# Nanobody substitutions against a Sel1 repeat protein

The target is a Sel1 repeat family protein from Gammaproteobacteria.

Target sequence: MIFKTLRYSVLLGLLISGQTFASTVFEDTLQEAKNGNPQAQSKLGNMYAEGRGTEQNNVKAFIWMSAAKANGDTASEHSLNTLRKRMSLKEVIDGQAKAAKCIGSHYQRCK

Starting nanobody, numbered sequentially like the target: EVQLVESGGGLVQAGGSLRLSCAASGFTFSSNIMYWYRQAPGKEREWVAAISDDGETEYADSVKGRFTISRDNSKNTVYLQMNSLKPEDTAVYYCNVYLFSAIPPLSGYWGQGTQVTVSS

Structure prediction before any mutation:
């Protein structure tokens, strides 16, 4: 009884873990961005801007593109200029404040 | 070199008005959002107003309806018209610009500030 349940649970757990708990591109990119990788920060910013692997969010895109630029990623300047044209003034003000917090906290406070 | 120079501060009675100016140089003024901030003694610097390159404006709730931000691109100048002033508006007022071509928001450009004192 217990052996059958345990064996079935192990097989189901392996299949689920192998298929459902593999890290996503978004999750890997987020972790590398938090570690200060400028290419990951730029990629994460673009993922938020486009809603790829996450819900689309202009303010979060702005935050991570700003972090990438601060770390020397030159492509993020162009991405920020493009993004700004689609943002309301309120979103830009909010994004600038949150980007300062994100960078100043060494990427730990970037919500 | 980016320079921002605020002027027009002073002492005024409650209910009075002042107009602040910020003369800007060293960047393309007409293409950038301009900001006003203020800092009261013992408090953190707080955002007051912003004006975009196309003239959209936003205000902090504490000043909405009393303050008006404007710009004159021919003079590279941003203004803050402050009406119905209250003692709690007493602060140093700063002009600010954020340039995407510079190192991002931690290195924004600020003026020296102009003191506004509102007596009761």
């Amino acid at each position: 009884m217990i052996f059958k349940t345990l064996r079935y649970s192990v097989l189901l757990g392996l299949l689920i873990s192998g298929q459902t708990f593999a890290s996503t591109v978004f999750e890997d990119t987020l972790q590398e961005a938090k570690n200060g990788n400028p290419q990951a920060q730029s990629k994460l910013g673009n993922m938020y801007a486009e809603g790829r692997g996450t819900e689309q969010n202009n303010v979060k895109a702005f935050i991570w593109m700003s972090a990438a630029k601060a770390n020397g990623d030159t492509a993020s300047e162009h991405s920020l200029n493009t993004l700004r044209k689609r943002m309301s003034l309120k979103e830009v003000i909010d994004g600038q404040a949150k980007a300062a917090k994100c960078i100043g906290s060494h990427y730990q406070r970037c919500k | 070199e980016v320079q921002l120079v605020e002027s027009g501060g002073g002492l005024v009675q409650a209910g009075g008005s002042l107009r602040l100016s910020c003369a800007a140089s060293g960047f393309t003024f007409s293409s950038n959002i301009m900001y006003w901030y203020r800092q009261a003694p013992g408090k953190e610097r707080e955002w007051v107003a912003a004006i975009s390159d196309d003239g959209e404006t936003e205000y902090a709730d504490s000043v909405k309806g009393r303050f008006t931000i404007s710009r004159d691109n021919s003079k590279n100048t941003v203004y803050l018209q402050m009406n119905s002033l209250k003692p709690e508006d007493t602060a140093v007022y700063y002009c600010n610009v954020y340039l995407f071509s510079a190192i991002p928001p931690l290195s924004g450009y600020w003026g020296q500030g102009t003191q506004v004192t509102v007596s009761s």

All structures and outcomes here are computational predictions, judged at the binding interface rather than measured.

## The CDR3 loop

The first mutant is F100W in the binder's CDR3, where the phenylalanine packs against target F62 and R84 and its backbone hydrogen-bonds to target K69. The ranking is essentially unchanged, so the starting design stays. Tryptophan keeps these contacts and adds target V92, which suggests room for a larger ring but little reward for it in this pose.

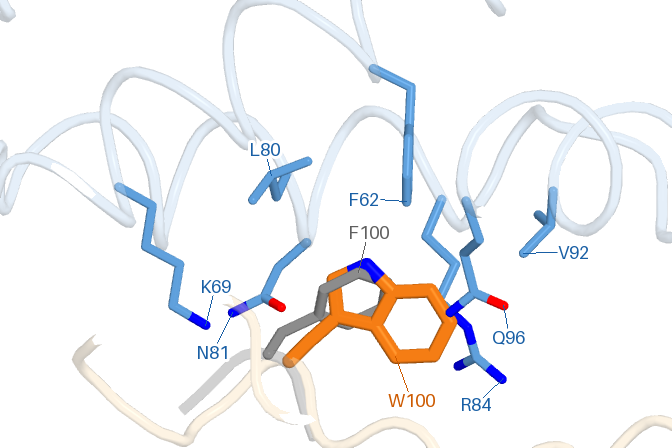
F100W among target F62, K69, R84 and V92, with the old side chain gray, the new one orange and target residues blue. In every panel, a dashed line is a polar contact in that particular model; a bond that most other predictions lack is treated as absent in the text.

P105G replaces a CDR3 proline that rests on target A99. This mutant ranks higher and becomes the best design so far. The glycine only grazes target A70 and I103, but the pose shifts: binder Y35 gains target I93 and binder Y98 gains target A97 and A100, while binder I33 and A50 ease off target L89. A more flexible loop may let the tyrosines settle against the helix.

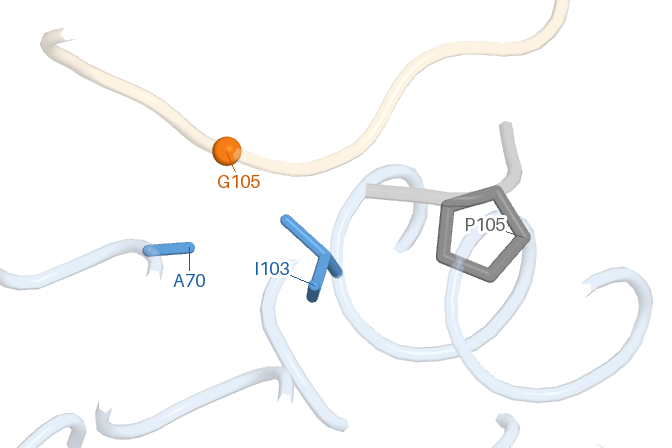
P105G near target A70 and I103, with the old binder laid onto the new pose.

## CDR1 and CDR2 around target L89

In CDR2, S52L changes a serine that packs against target L89. Predicted affinity falls sharply, and the mutant is dropped. No reliable pose emerges, so the cause is uncertain, though leucine may be too bulky here.

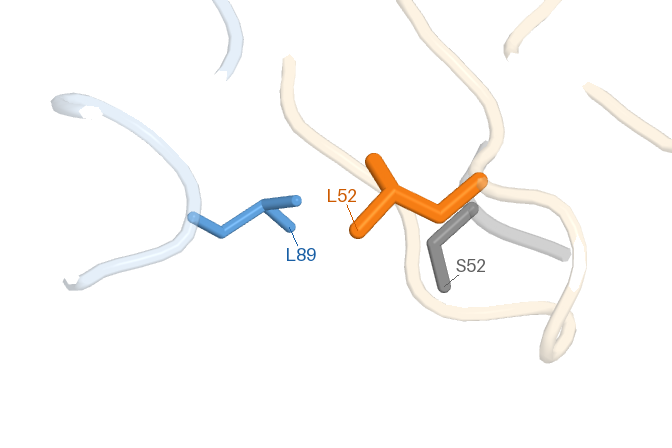
S52L beside target L89.

T57N alters a CDR2 threonine that only brushes target L89. The score shows no real difference, and threonine stays. Asparagine makes the same faint contact, as might be expected at the edge of an interface.

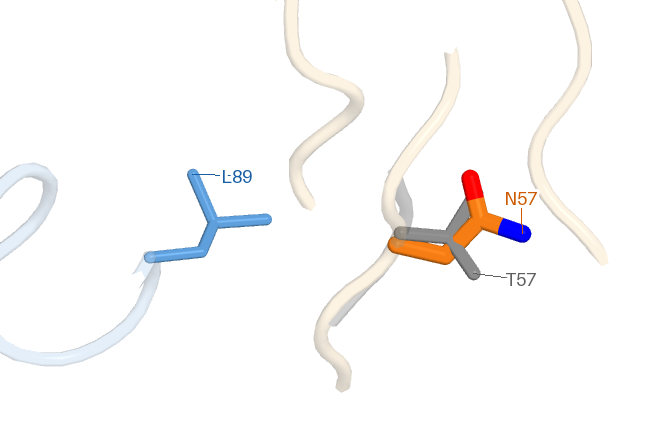
T57N near target L89.

I33H changes a CDR1 isoleucine in loose contact with target R84, L89, V92 and Q96. It is expected to hurt badly and is discarded. Histidine packs against target L89, and binder S31 gains a backbone hydrogen bond to target R84, but the shifted pose loses contacts, including the hydrogen bond from binder Y35 to target Q96. A rigid, polar ring probably fits poorly beside these aliphatic residues.

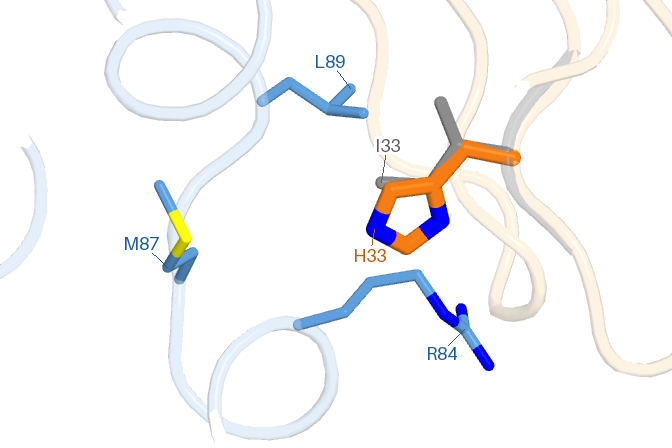
I33H with target R84, M87 and L89, the old binder laid onto the new pose.

E58L replaces a CDR2 glutamate lying against target L89, K90 and I93. The mutant is inferior by the score, so glutamate remains. Leucine touches the same residues, but the pose moves and, despite gains elsewhere, binder Y98 loses target A97 and A100. Glutamate may suit this spot because its carbon stem can pack while its charge complements the target lysine.

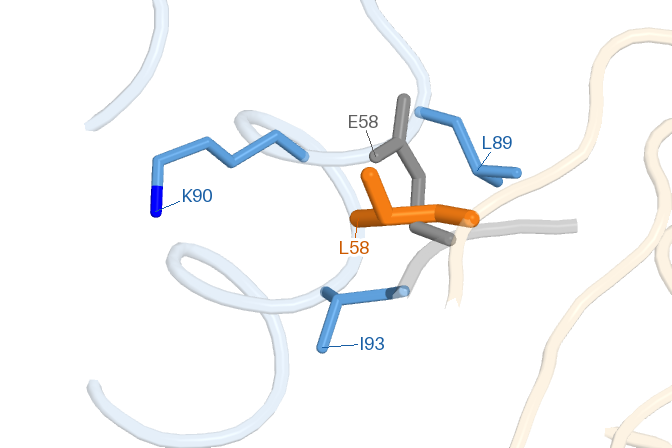
E58L against target L89, K90 and I93.

I33V shortens the CDR1 isoleucine that skims target R84, L89, V92 and Q96. Predicted affinity rises, making this the best design so far. Valine touches the same residues just as lightly, so the contacts do not explain the gain.

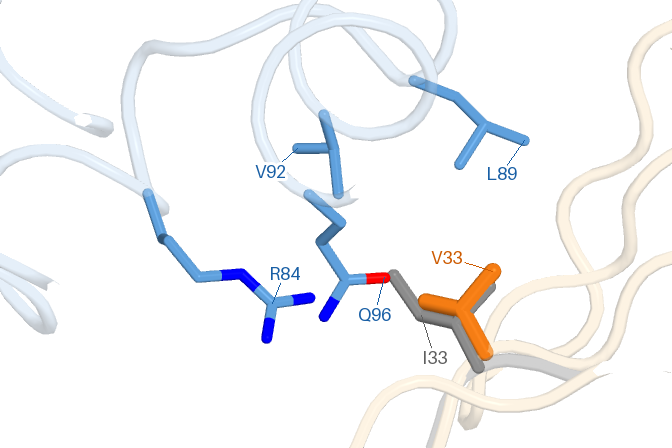
I33V near target R84, L89, V92 and Q96.

## CDR3 against the target helices

F100W/P104G makes two substitutions in CDR3. In the current pose, binder F100 packs against target S66, K69, A70 and L80, and binder P104 against target G104. The pair ranks much higher, and both are carried forward. Tryptophan keeps the phenylalanine's partners, the new glycine just reaches target I103, and binder L106 loses target A99. A looser loop may help seat the larger ring, but neither substitution can take the credit, since F100W was neutral in the earlier pose and P104G is untested alone.

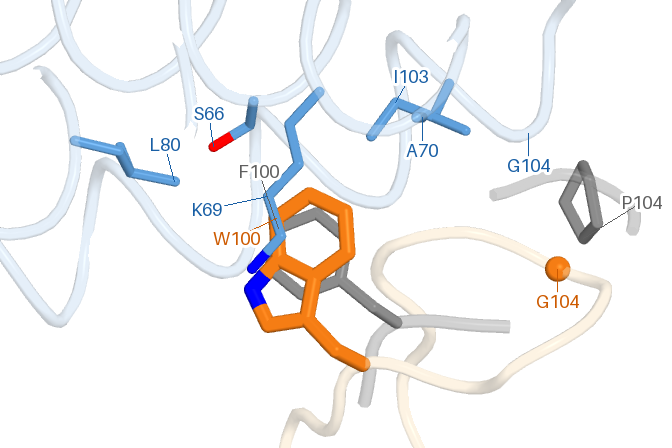
F100W/P104G with target S66, K69, A70, L80, I103 and G104.

Y98V replaces the CDR3 tyrosine spanning target Q96, A97 and A100. This mutant ranks far lower and is not kept. Valine retains only target Q96. The small target alanines probably leave a shallow surface that a ring can cover and a short side chain cannot reach.

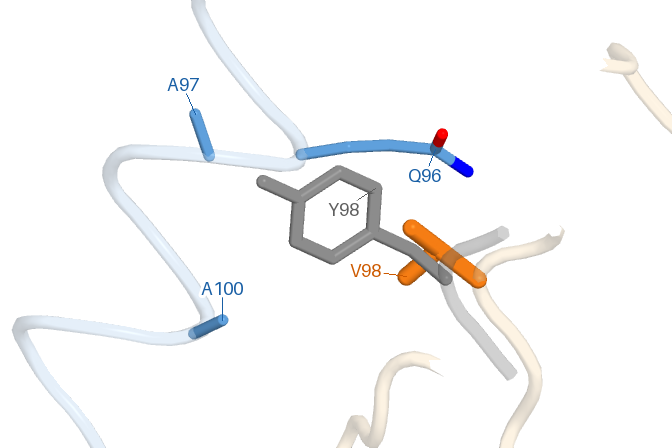
Y98V opposite target Q96, A97 and A100.

L106T changes a CDR3 leucine that now packs against target F62. Predicted affinity drops steeply, so leucine stays. Threonine finds no stable partner, and the pose shifts. Binder W100 gains a backbone hydrogen bond to target K69 but loses target A70, and binder Y98 leaves both its alanines. The leucine's hydrophobic contact seems to hold the loop in place.

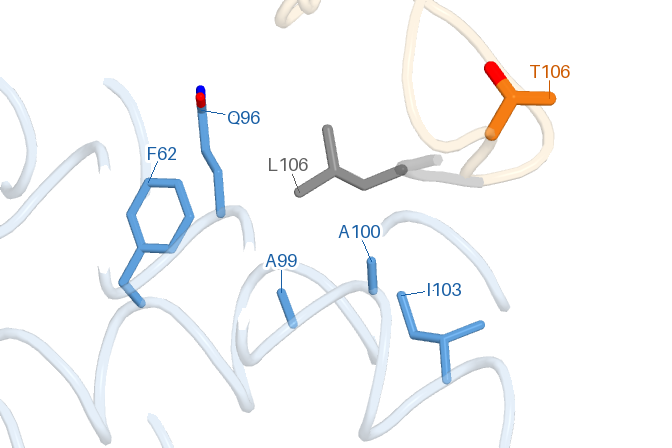
L106T with target F62, Q96, A99, A100 and I103.

## The patch at target L89

V33I restores isoleucine in CDR1, where valine now packs against target L89. The two designs rank about level, and valine is retained. Isoleucine adds target V92 to no evident benefit. Valine's earlier advantage therefore appears to depend on the rest of the binder.

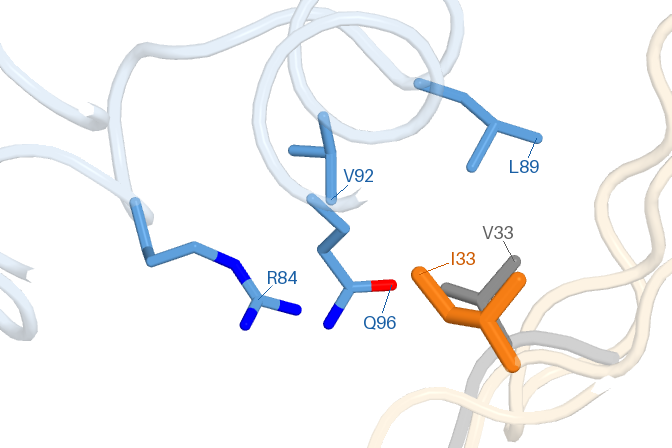
V33I near target R84, L89, V92 and Q96.

S52D puts a charge in place of the CDR2 serine resting on target L89. Predicted affinity holds steady, and serine stays. Aspartate makes only a glancing contact, and binder V33 loses target L89. Given the leucine result, this position may tolerate short, polar side chains better than hydrophobic bulk.

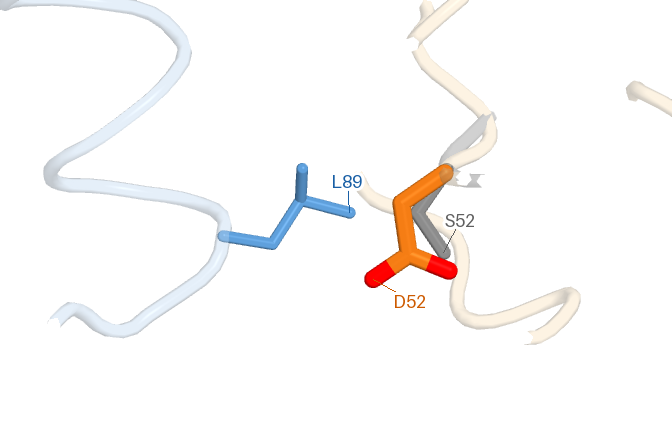
S52D beside target L89.

## CDR2 and CDR3 across the interface

A50F/Y98Q changes the CDR2 alanine packed against target I93 and the CDR3 tyrosine covering target Q96, A97 and A100. The mutant is far inferior by the score and is set aside. It has no dependable pose. Crowding at binder position 50, loss of the ring at 98, or both could be responsible.

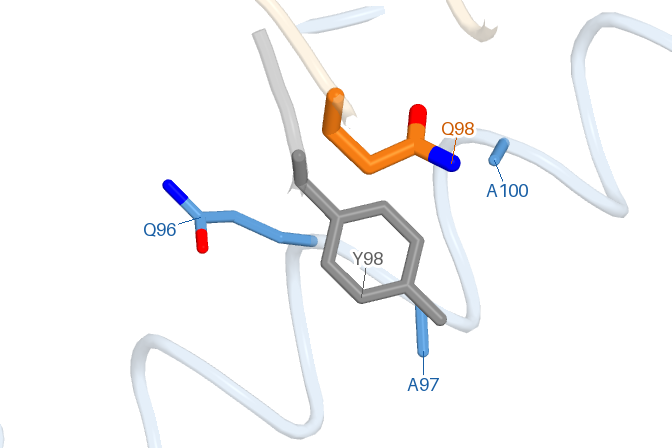
Y98Q opposite target Q96, A97 and A100.

Y98F/G105L removes the hydroxyl from that same tyrosine and replaces a CDR3 glycine that lightly touches target A70. It ranks lower, and neither substitution is kept. Phenylalanine preserves the tyrosine's contacts, the new leucine packs against target I103, and binder L106 regains target A99. The added packing does not explain the decline, which could reflect the missing hydroxyl or a stiffer loop.

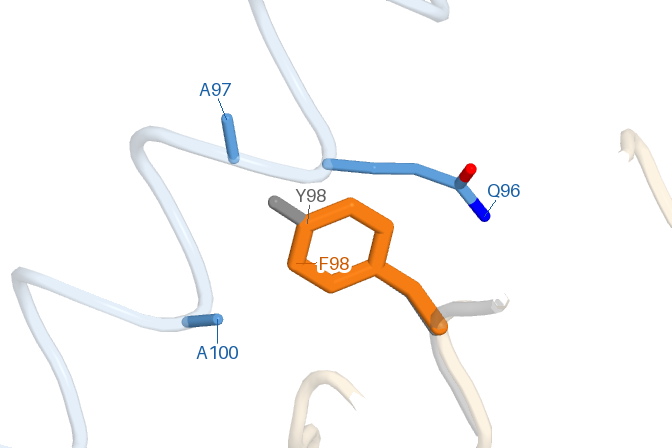
Y98F against target Q96, A97 and A100.

L106K swaps the CDR3 leucine on target F62 for lysine. The substitution is expected to hurt considerably and is not adopted. Lysine leaves target F62 and only skims target K69. In the shifted pose, binder L99 and W100 make backbone hydrogen bonds to target K69, but binder Y35 loses target I93 and binder Y98 loses its alanines. As with threonine, a polar residue apparently cannot replace this hydrophobic anchor.

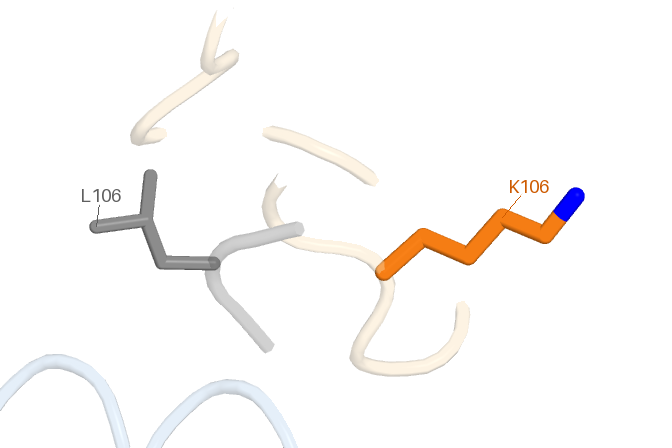
L106K, with the old binder laid onto the new pose and no target residue near enough to draw.

E56L replaces a CDR2 glutamate that packs against target L89. The ranking hardly moves, and glutamate stays. Leucine makes only a slight contact, so its hydrophobicity probably goes unused.

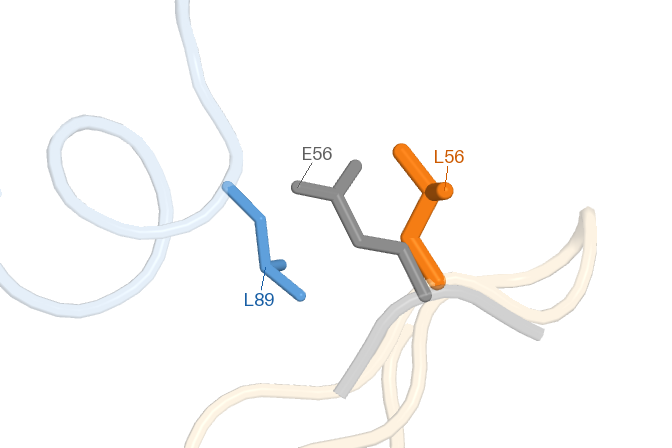
E56L near target L89.

A50L/W100Y changes the CDR2 alanine against target I93 and the CDR3 tryptophan among target S66, K69, A70 and L80. Predicted affinity falls a long way, and the best design so far stands. No convincing pose is found. Both mutants that enlarge binder A50 end this way, which suggests crowding, but each carries a second substitution that could be the cause.

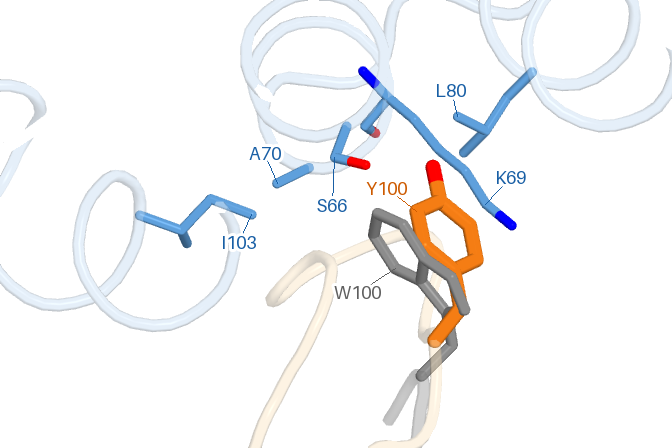
W100Y with target S66, K69, A70, L80 and I103, the mutant laid onto the earlier design's pose.

## What the target wants

The best design overall is I33V/F100W/P104G/P105G. It ranks far higher than the start, and its interface is predicted with confidence.

Final sequence: EVQLVESGGGLVQAGGSLRLSCAASGFTFSSNVMYWYRQAPGKEREWVAAISDDGETEYADSVKGRFTISRDNSKNTVYLQMNSLKPEDTAVYYCNVYLWSAIGGLSGYWGQGTQVTVSS

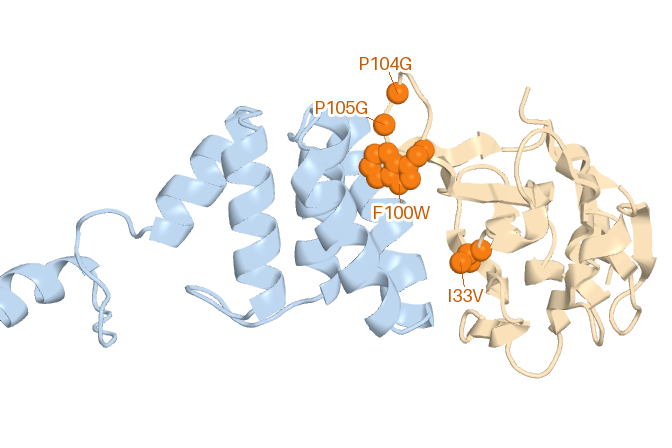
The final complex, with the target pale blue, the binder pale orange and side chains that differ from the start as orange spheres.

The predictions favor three anchors in the binder's CDR3: tyrosine at 98 across target Q96, A97 and A100, a large aromatic at 100 against target S66, K69, A70 and L80, and leucine at 106 on target F62. The best-ranked loop has glycines at 104 and 105, although only the latter was tested alone.

Around target L89, K90 and I93, they favor a compact aliphatic residue at binder position 33, a short polar one at 52, glutamate at 58 and, less certainly, alanine at 50. Binder Y35 and W47, never varied, pack against target I93, and Y35 also hydrogen-bonds to target Q96. Binder positions 56 and 57 tolerate the substitutions tried.

The predictions argue against histidine at binder position 33, hydrophobic bulk at 52 and possibly 50, a small side chain at 98, and polar or charged residues at 106. Extra contacts do not reliably help, especially when the pose shifts and pulls binder Y98 off the target's alanines.